Scientist: The target is an AsnC/Lrp transcription regulator ligand binding domain-containing protein from Nitrosopumilales: MLAYILLNCMPSQEKNIIDDLNKIPEVIEVNGIMGKYDIIVKITGDLPDEIDLAVRKIRSINGVTSSYTMTAIYGQGGSIDKK

The starting antibody Fv is: VH: EVQLQESGPSLVKPSQTLSLTCSVTGDSFGNSYWSWIRKFPGNKLEYMGYISQFGSPYYHPSLKSRISITRDTSKNQYYLQLNSVTTEDTATYYCASENDLVWGAGTTVTVSS VL: DIVLTQSPATLSVTPGDSVSLSCRASQSVGHGLHWYQQKSHESPRLLIKYANQRESGIPSRFSGSGSGTDFTLSINSVETEDFGMYFCQQDLTPPLTFGGGTKLEIK

This is the structural model for those sequences.
């Protein structure tokens, strides 16, 4: 299962938060972004419970001020549909 | 900004099913953990469970045999069903968004003959 | 289940006093602890999210500190509108759990 999480951060904390995100096993991609959010995170897990626990862990990282979680949709021809 | 409003009966007879609706307005929904929480007389709070953004429910083990949480994303609503109620289920019931940390106004349900 | 223990159960104070409310978790919740105020006949009002982040619109006299198992809500110079119930909540590990509350009342 794949999910994407958008994060906002306290000022000057982006690098520290990215370092903490990279330590989380379910996190497979982390990038700084421009716009309404500061960081985008891609997470994976075999079960919904694993995703839920990872999301809660990410939200609780010191300096994260808000988050927005989006589930991936299969069957539309996106990259997640390719082996 | 997300707003939540509970609706349903204020009085339910013992052994019946309590059914409540949470209507979500403001921001988009379906990308949070949509939970039900109740407050008993005496101010004790109990987390009942949620329905996730994947549509999968989680239920507190003490309620697992008689609770159901479902959603209808096209209506921006999610639902609580609690079967076989007793007077001990009398409480104020809240719906809440765990991602937004926002609670509904609450609805008081009395279980009595 | 993670048990949240709040102390004291009641704080009797005079407006202008500064107070600290304690919440202790039975195991680490990291920063996944939130503080709410609830007055009679109202829904819970979020004060502090993730241990130390004051919610928008909350007066600066409220602050939160701590991580892991020991958390403190501080109110500098209590005002008359601050009297009511305060409770903590953790959301790191389901089931979500709540403290028993601290009642802040006028002396």
């Amino acid at each position: 299962m794949l999910a994407y999480i958008l994060l906002n951060c306290m000022p000057s904390q982006e690098k520290n938060i990215i370092d903490d995100l990279n330590k989380i096993p379910e996190v497979i991609e982390v990038n700084g972004i421009m716009g309404k959010y500061d960081i985008i995170v891609k997470i994976t897990g075999d079960l919904p419970d694993e995703i839920d626990l990872a999301v809660r862990k990410i939200r609780s990282i010191n300096g994260v001020t808000s988050s927005y979680t989006m589930t991936a949709i299969y069957g539309q021809g996106g990259s997640i549909d390719k082996k | 900004e997300v707003q939540l409003q509970e609706s349903g009966p204020s009085l339910v007879k013992p052994s019946q099913t309590l059914s409540l609706t949470c209507s979500v307005t403001g921001d988009s929904f379906g990308n949070s953990y949509w939970s039900w929480i109740r407050k008993f007389p005496g101010n004790k709070l109990e987390y009942m469970g949620y329905i996730s953004q994947f549509g999968s429910p989680y239920y507190h083990p003490s309620l697992k045999s008689r609770i159901s949480i479902t959603r209808d994303t096209s209506k921006n609503q999610y639902y609580l069903q609690l079967n076989s109620v007793t007077t001990e289920d009398t409480a104020t019931y809240y719906c809440a968004s765990e991602n937004d940390l926002v609670w509904g106004a609450g609805t008081t349900v009395t279980v009595s003959s | 289940d993670i048990v949240l223990t709040q102390s004291p159960a009641t704080l009797s104070v005079t407006p202008g006093d500064s107070v600290s409310l304690s919440c202790r978790a039975s195991q680490s919740v990291g920063h996944g602890l939130h503080w709410y105020q609830q007055k009679s006949h109202e829904s819970p009002r979020l004060l502090i999210k993730y241990a130390n982040q004051r919610e928008s619109g909350i007066p600066s006299r409220f602050s939160g500190s701590g991580s892991g198992t020991d958390f403190t809500l501080s109110i500098n110079s209590v005002e008359t509108e601050d009297f009511g119930m305060y409770f903590c909540q953790q959301d790191l590990t389901p089931p979500l759990t709540f403290g028993g509350g601290t009642k802040l009342e006028i002396k």

Where is the site?

Colleague: It spans a helical stretch from Pro48 to Ser60, the following loop, and strand residues including Met1 and Thr65 to Thr71. Antibody residues carry H: or L: for heavy or light chain, numbered sequentially along each; target residues have no prefix. Every structure and binding verdict here is computed, not measured.

Scientist: True or false: H:p.Ser56Tyr with L:p.Tyr50Phe and L:p.Leu96Tyr would outperform the starting design.

Colleague: False, they are predicted to tie, so the start remains the running best. H:Tyr56 rests against Pro48, L:Tyr96 hydrogen-bonds to Arg56, and L:Phe50 keeps the packing on Arg59 and Ser60. H:Asn99 loses its bonds to Ser67, perhaps cancelling the gains.

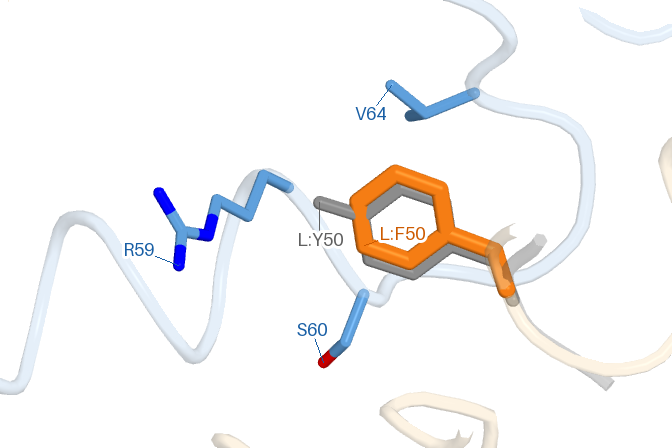
L:p.Tyr50Phe beside Arg59, Ser60 and Val64, with the old side chain gray, the new orange and target residues blue. In every panel, a dashed line is a polar contact in that particular model; the text goes by what most predictions agree on, which may be fewer bonds.

Scientist: Give me a call on H:p.Ser28Tyr, H:p.Asn99Gln, L:p.Tyr50Trp and L:p.Leu96Gln: keep, cut, or indifferent?

Colleague: Cut; predicted binding worsens. The longer H:Gln99 trades the Ser67 bonds for Tyr68 packing and a bond to Thr69's backbone. L:Trp50 shifts from Ser60 toward Thr65, which L:Gln53 stops packing against. H:Tyr28 and L:Gln96 contribute little contact.

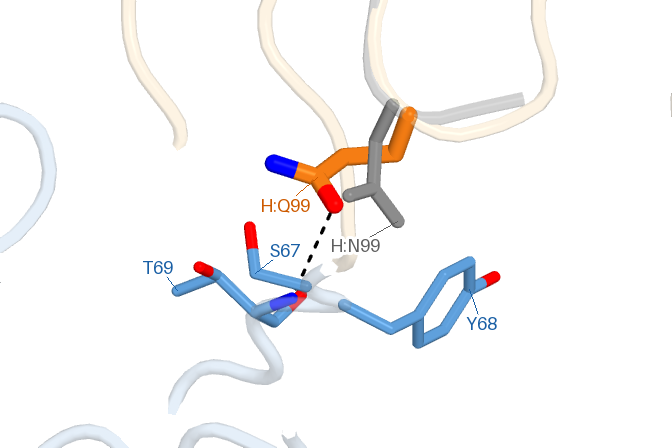
H:p.Asn99Gln near Ser67, Tyr68 and Thr69, with the old binder overlaid on the new pose.

Scientist: Does combining H:p.Ser56Met, H:p.Asn99Gln, L:p.Tyr50Phe and L:p.Leu92Trp lose affinity?

Colleague: Yes, in the prediction. H:Met56 meets Pro48, L:Trp92 leans on Lys57 and Ser60, and L:Phe50 holds its contacts. But H:Gln99 only grazes the target, and the added packing apparently cannot offset losses such as the Ser67 bonds.

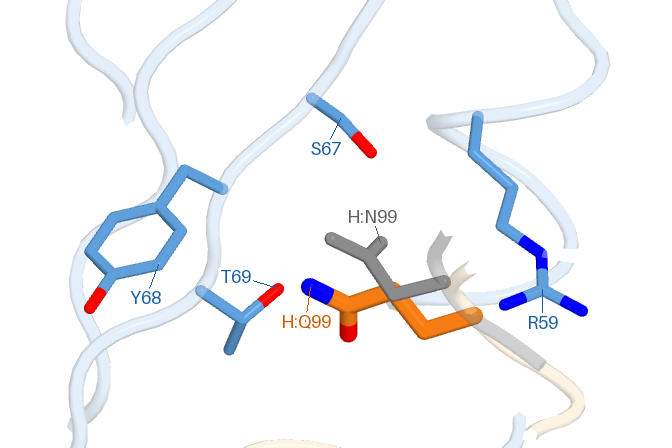
H:p.Asn99Gln with Arg59, Ser67, Tyr68 and Thr69.

Scientist: True or false: H:p.Asn99Gly with L:p.Gly32Ala would outperform the running best.

Colleague: False, the prediction is a tie. H:Gly99 gives up the Ser67 bonds, L:Asp91 loses its salt bridge to Arg59, and L:Ala32 still just brushes Ser60. The contacts don't explain the tie, but those bonds look dispensable here.

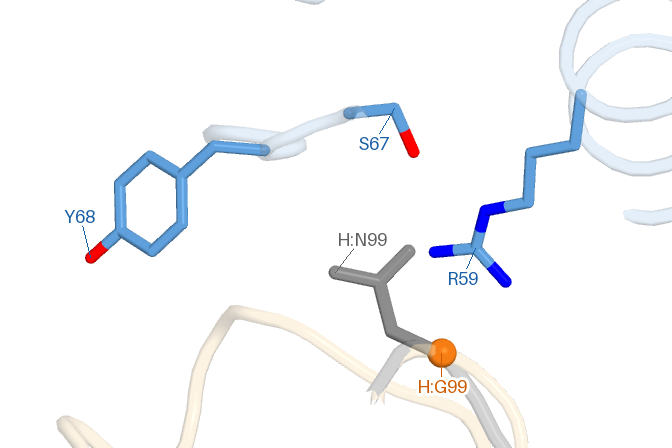
H:p.Asn99Gly with Arg59, Ser67 and Tyr68.

Scientist: Keep, cut, or indifferent on H:p.Asn99Ser with L:p.Pro94Asp?

Colleague: Cut; predicted binding falls sharply, leaving no reliable pose to inspect. The edits remove the amide that bonds to Ser67 and the ring lying against Arg56. Proline may also brace its loop, but neither edit is isolated.

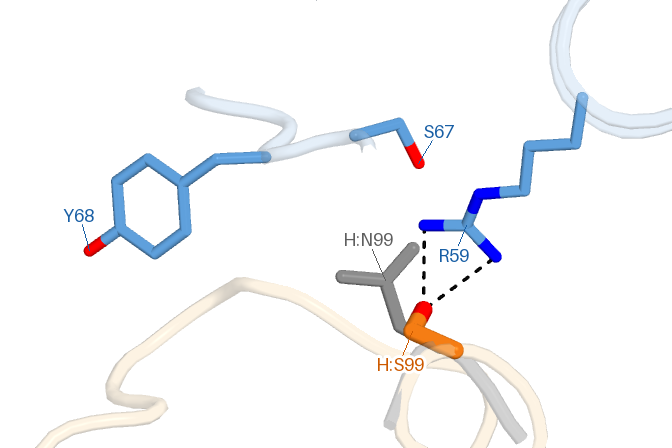
H:p.Asn99Ser near Arg59, Ser67 and Tyr68.

Scientist: Is affinity lost with H:p.Tyr50Phe, H:p.Phe54Tyr, H:p.Asn99Ser and L:p.Leu96Phe?

Colleague: Yes, the predicted loss is large, and the pose is uncertain. H:Phe50 lacks the hydroxyl that bonds to Asp52, while H:Tyr54 adds one where phenylalanine nestles against Met1, Ile51 and Thr71. Either could hurt, as could shortening H:Asn99 or enlarging L:Leu96.

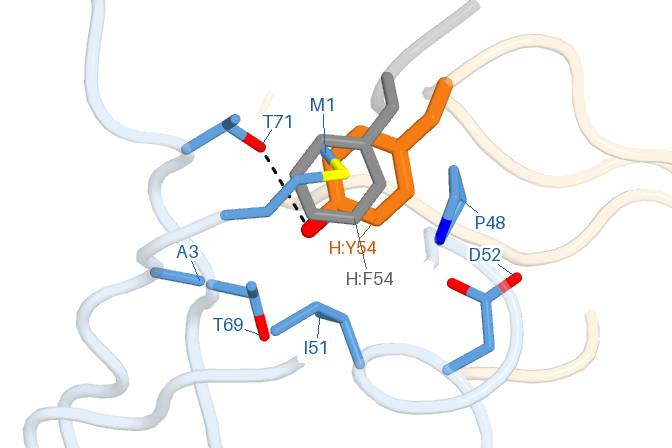
H:p.Phe54Tyr with Met1, Ala3, Pro48, Ile51, Asp52, Thr69 and Thr71.

Scientist: True or false: L:p.Asp91Tyr, L:p.Pro94Glu and L:p.Leu96Ile would beat the running best.

Colleague: False, they are predicted to do far worse, with no trustworthy placement. L:Asp91's charge pairing with Arg59 and L:Pro94's ring against Arg56 both go, while L:Leu96 has little contact to lose. Even an acid near these arginines is evidently no guarantee.

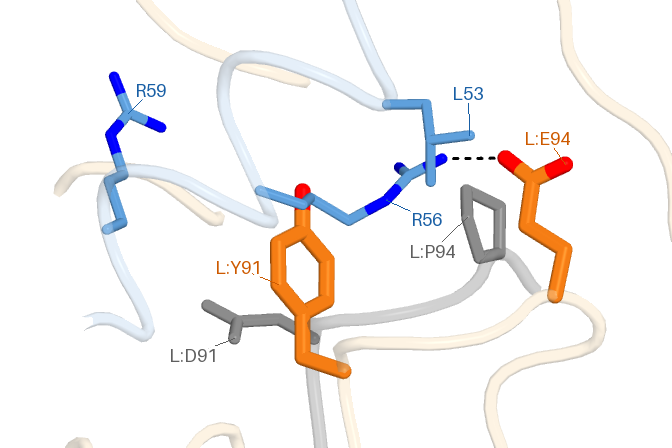
L:p.Asp91Tyr and L:p.Pro94Glu with Leu53, Arg56 and Arg59.

Scientist: What is your call on H:p.Asn99Gly with L:p.Gly30Ser?

Colleague: Keep; predicted binding improves, making this the running best. The Ser67 bonds from H:Asn99 and L:Asp91's salt bridge disappear again, and L:Ser30 only skims Ser60. Since H:Gly99 ties when paired with L:Ala32, the accompanying edit seems to matter, though the contacts don't show why.

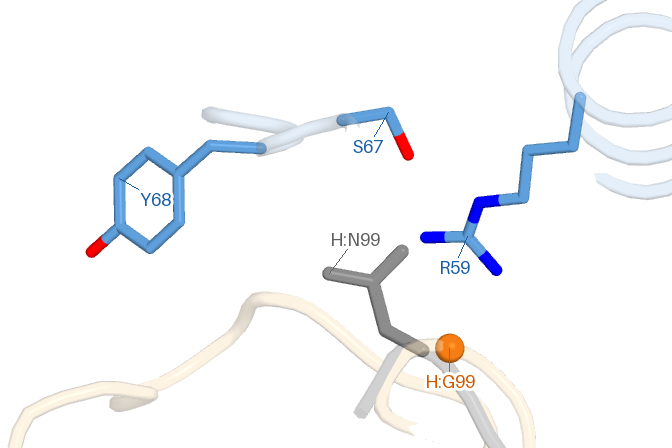
H:p.Asn99Gly beside Arg59, Ser67 and Tyr68.

Scientist: Do H:p.Asn31Ser, L:p.His31Tyr and L:p.Leu96Asp cost affinity?

Colleague: No, predicted affinity is preserved, and the running best stands. L:Asp96 forms a salt bridge with Arg56, and L:Tyr31 packs against Asn62 as histidine does. H:Ser31 keeps the Tyr68 contact but loses asparagine's bonds to Arg59, Ser67 and Thr69, plausibly an even trade.

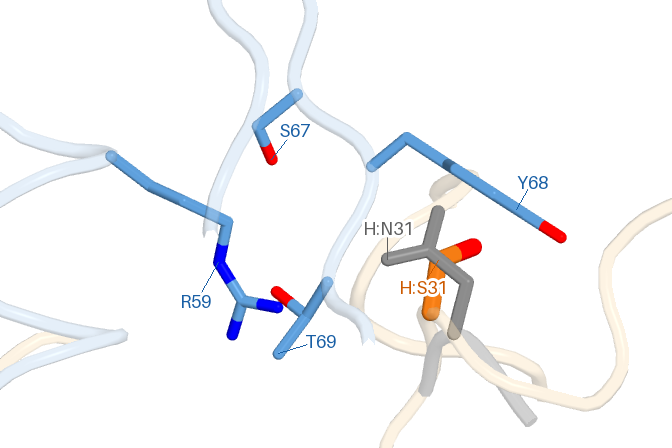
H:p.Asn31Ser with Arg59, Ser67, Tyr68 and Thr69.

Scientist: True or false: H:p.Tyr33Phe, H:p.Ser56Ala and L:p.Leu96Arg would outperform the running best.

Colleague: False, they are predicted to underperform badly. H:Phe33 still lies along the helix but loses the bond to Asp52's backbone, while H:Ala56 retains Pro48. L:Arg96 finds no stable contact, possibly repelled by Arg56, and H:Asn31 loses its hold on Tyr68 and Thr69.

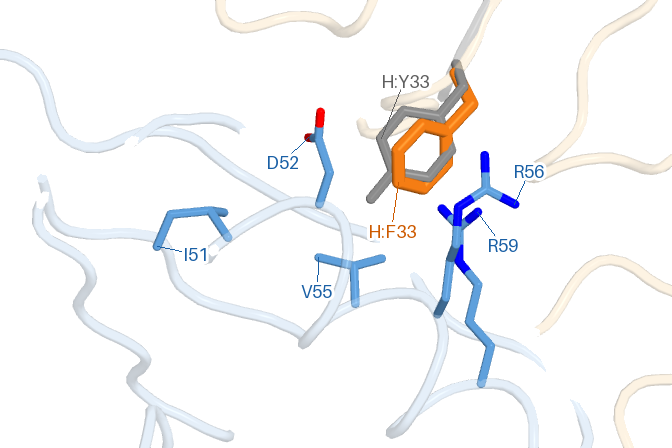
H:p.Tyr33Phe with Ile51, Asp52, Val55, Arg56 and Arg59.

Scientist: Keep, cut, or indifferent on H:p.Asp27Asn, L:p.Tyr50Ala, L:p.Asn52Gly and L:p.Pro94Phe?

Colleague: Cut; predicted binding is much weaker, and no pose is dependable. H:Asp27 and L:Asn52 are marginal contacts, so likelier causes are removing L:Tyr50's ring from Arg59 and Ser60, or replacing L:Pro94 against Leu53 and Arg56.

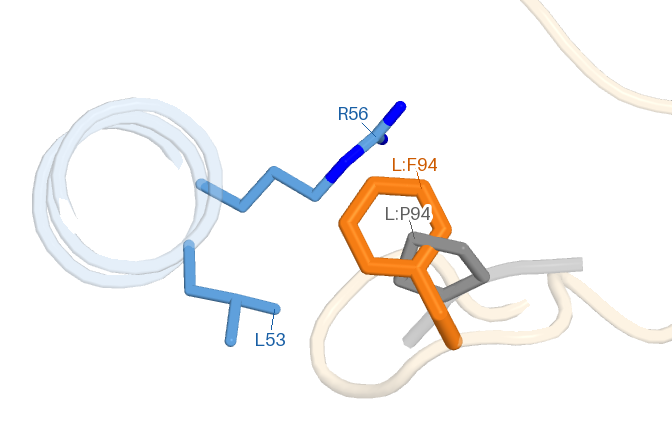
L:p.Pro94Phe with Leu53 and Arg56.

Scientist: Does H:p.Gln53Pro with L:p.His31Tyr and L:p.Leu96Asp lose affinity?

Colleague: No, it gains predicted affinity and becomes the running best. L:Asp96 pairs with Arg56, and L:Tyr31 sits against Asn62. Those two edits tie alongside H:Ser31, so keeping H:Asn31, now bonded to Tyr68, or adding proline may make the difference. H:Pro53 touches Thr69 and Thr71 less than glutamine does, but could stiffen its loop.

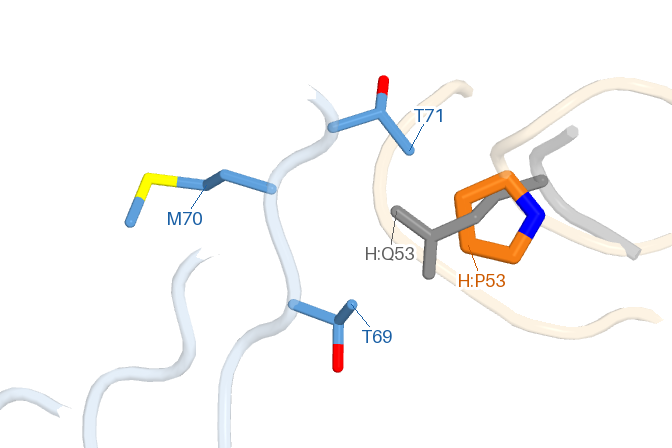
H:p.Gln53Pro with Thr69, Met70 and Thr71.

Scientist: True or false: L:p.Tyr31Ile with L:p.Asn52Arg would outperform the running best.

Colleague: False, it is predicted to underperform. L:Ile31 keeps Asn62 and adds Ser60, while L:Arg52 hardly reaches Asn62. The contacts offer no clear reason; a flat ring may suit this loop better, or added positive charge may be unwelcome.

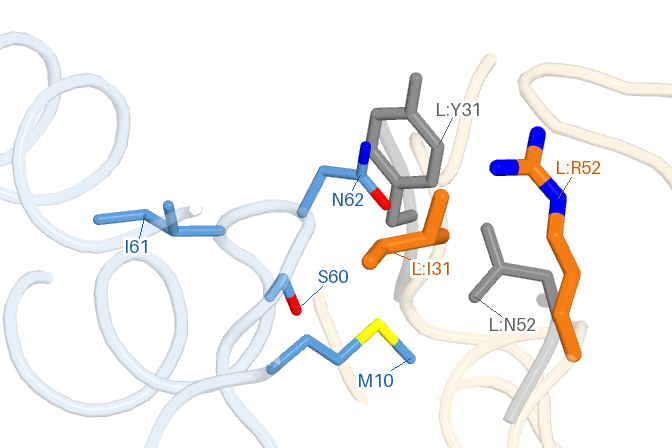
L:p.Tyr31Ile and L:p.Asn52Arg with Met10, Ser60, Ile61 and Asn62.

Scientist: Give me a call on H:p.Gly30Ile, H:p.Asn31Ser, H:p.Gly99Asn and L:p.Thr93Tyr.

Colleague: Keep; predicted binding improves, and all four enter the running best. H:Ser31 lies against Tyr68 and Met70 and bonds backbone to backbone with Thr69, which H:Ile30 brushes. The restored H:Asn99 bonds to Arg59 and Ser67's backbone, and L:Tyr93 reaches the hydrophobic Leu53. H:Glu98 also gains a salt bridge to Arg59, and H:Asp100 a bond to Tyr68. No single edit can claim the gain.

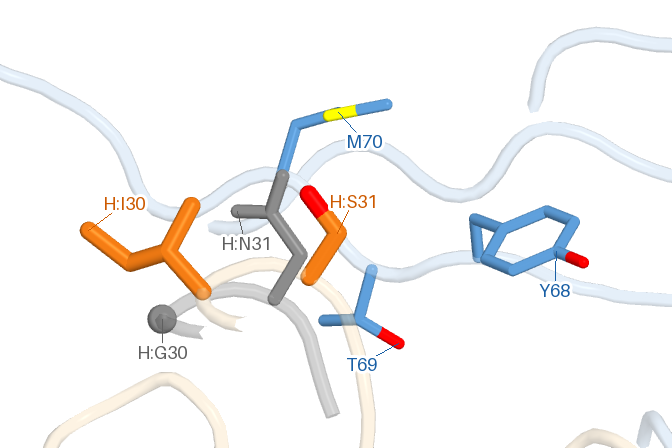
H:p.Asn31Ser and H:p.Gly30Ile with Tyr68, Thr69 and Met70.

Scientist: Is affinity lost with H:p.Tyr33Glu, H:p.Pro53Gln, L:p.Ser30Ala and L:p.Tyr93Met?

Colleague: Yes, a loss is predicted. H:Glu33 pairs with Arg59, but H:Glu98 loses that partner, and a negative charge now sits beside Asp52 in place of tyrosine's hydrogen bond, probably at a cost. L:Met93 lets go of Leu53, L:Ala30 loses a faint Ser60 contact, and H:Gln53 still meets Thr69.

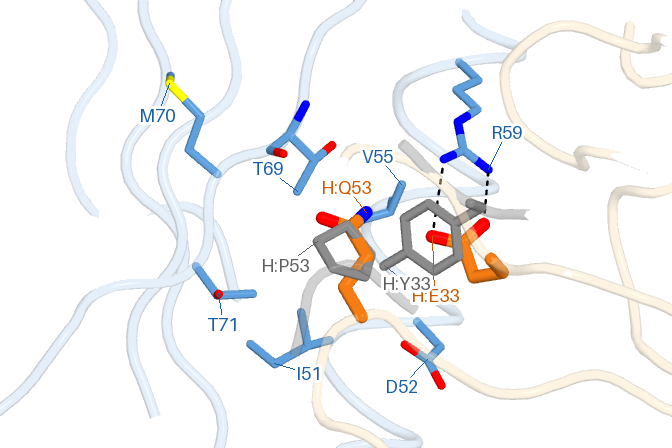
H:p.Tyr33Glu and H:p.Pro53Gln with Ile51, Asp52, Val55, Arg59, Thr69, Met70 and Thr71.

Scientist: True or false: L:p.Gly32His with L:p.Leu92Glu would outperform the running best.

Colleague: False, it is predicted to fall far behind. Leucine packs against Arg56 and Lys57, whereas L:Glu92 makes no lasting contact despite its complementary charge. L:His32 only grazes Arg56 and Ser60, and H:Tyr47 loses its bond to Arg56. Lost packing or crowding could be responsible.

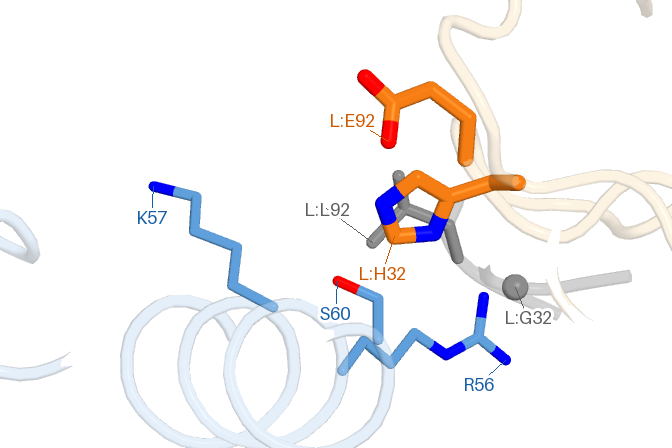
L:p.Leu92Glu and L:p.Gly32His with Arg56, Lys57 and Ser60.

Scientist: Which design comes out best overall?

Colleague: The one carrying H:p.Gly30Ile, H:p.Asn31Ser, H:p.Gln53Pro, L:p.Gly30Ser, L:p.His31Tyr, L:p.Thr93Tyr and L:p.Leu96Asp. It has a confidently modelled interface and far better predicted binding than the start: VH: EVQLQESGPSLVKPSQTLSLTCSVTGDSFISSYWSWIRKFPGNKLEYMGYISPFGSPYYHPSLKSRISITRDTSKNQYYLQLNSVTTEDTATYYCASENDLVWGAGTTVTVSS VL: DIVLTQSPATLSVTPGDSVSLSCRASQSVSYGLHWYQQKSHESPRLLIKYANQRESGIPSRFSGSGSGTDFTLSINSVETEDFGMYFCQQDLYPPDTFGGGTKLEIK

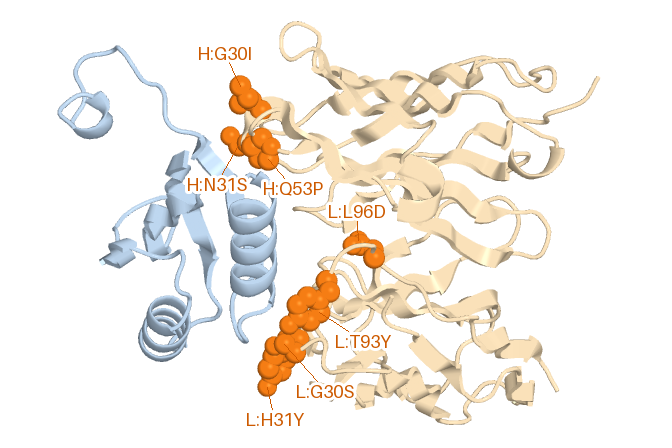
The whole final complex, target pale blue and binder pale orange, with side chains that differ from the start as orange spheres.

Scientist: So what does this target want from a binder?

Colleague: The predictions favor well-placed acids facing its arginines: H:Glu98 for Arg56 and Arg59, and L:Asp96 for Arg56. Packing surrounds them, with L:Leu92 and L:Pro94 on Arg56, L:Tyr50 on Arg59, and L:Tyr93 on Leu53. Asp52 takes hydroxyls from H:Tyr33 and H:Tyr50, while the patch around Met1, Ala3 and Ile51 takes the nonpolar ring of H:Phe54. The strand from Ser67 to Met70 accepts compact polar residues at H:31 and H:99, although H:Gly99 is tolerated.

The predictions argue against stripping those hydroxyls, putting an acid beside Asp52 or arginine at L:96, using glutamine or serine at H:99, and trading L:Leu92 or L:Pro94 for charge. Every edit comes bundled with others, so each preference remains an inference.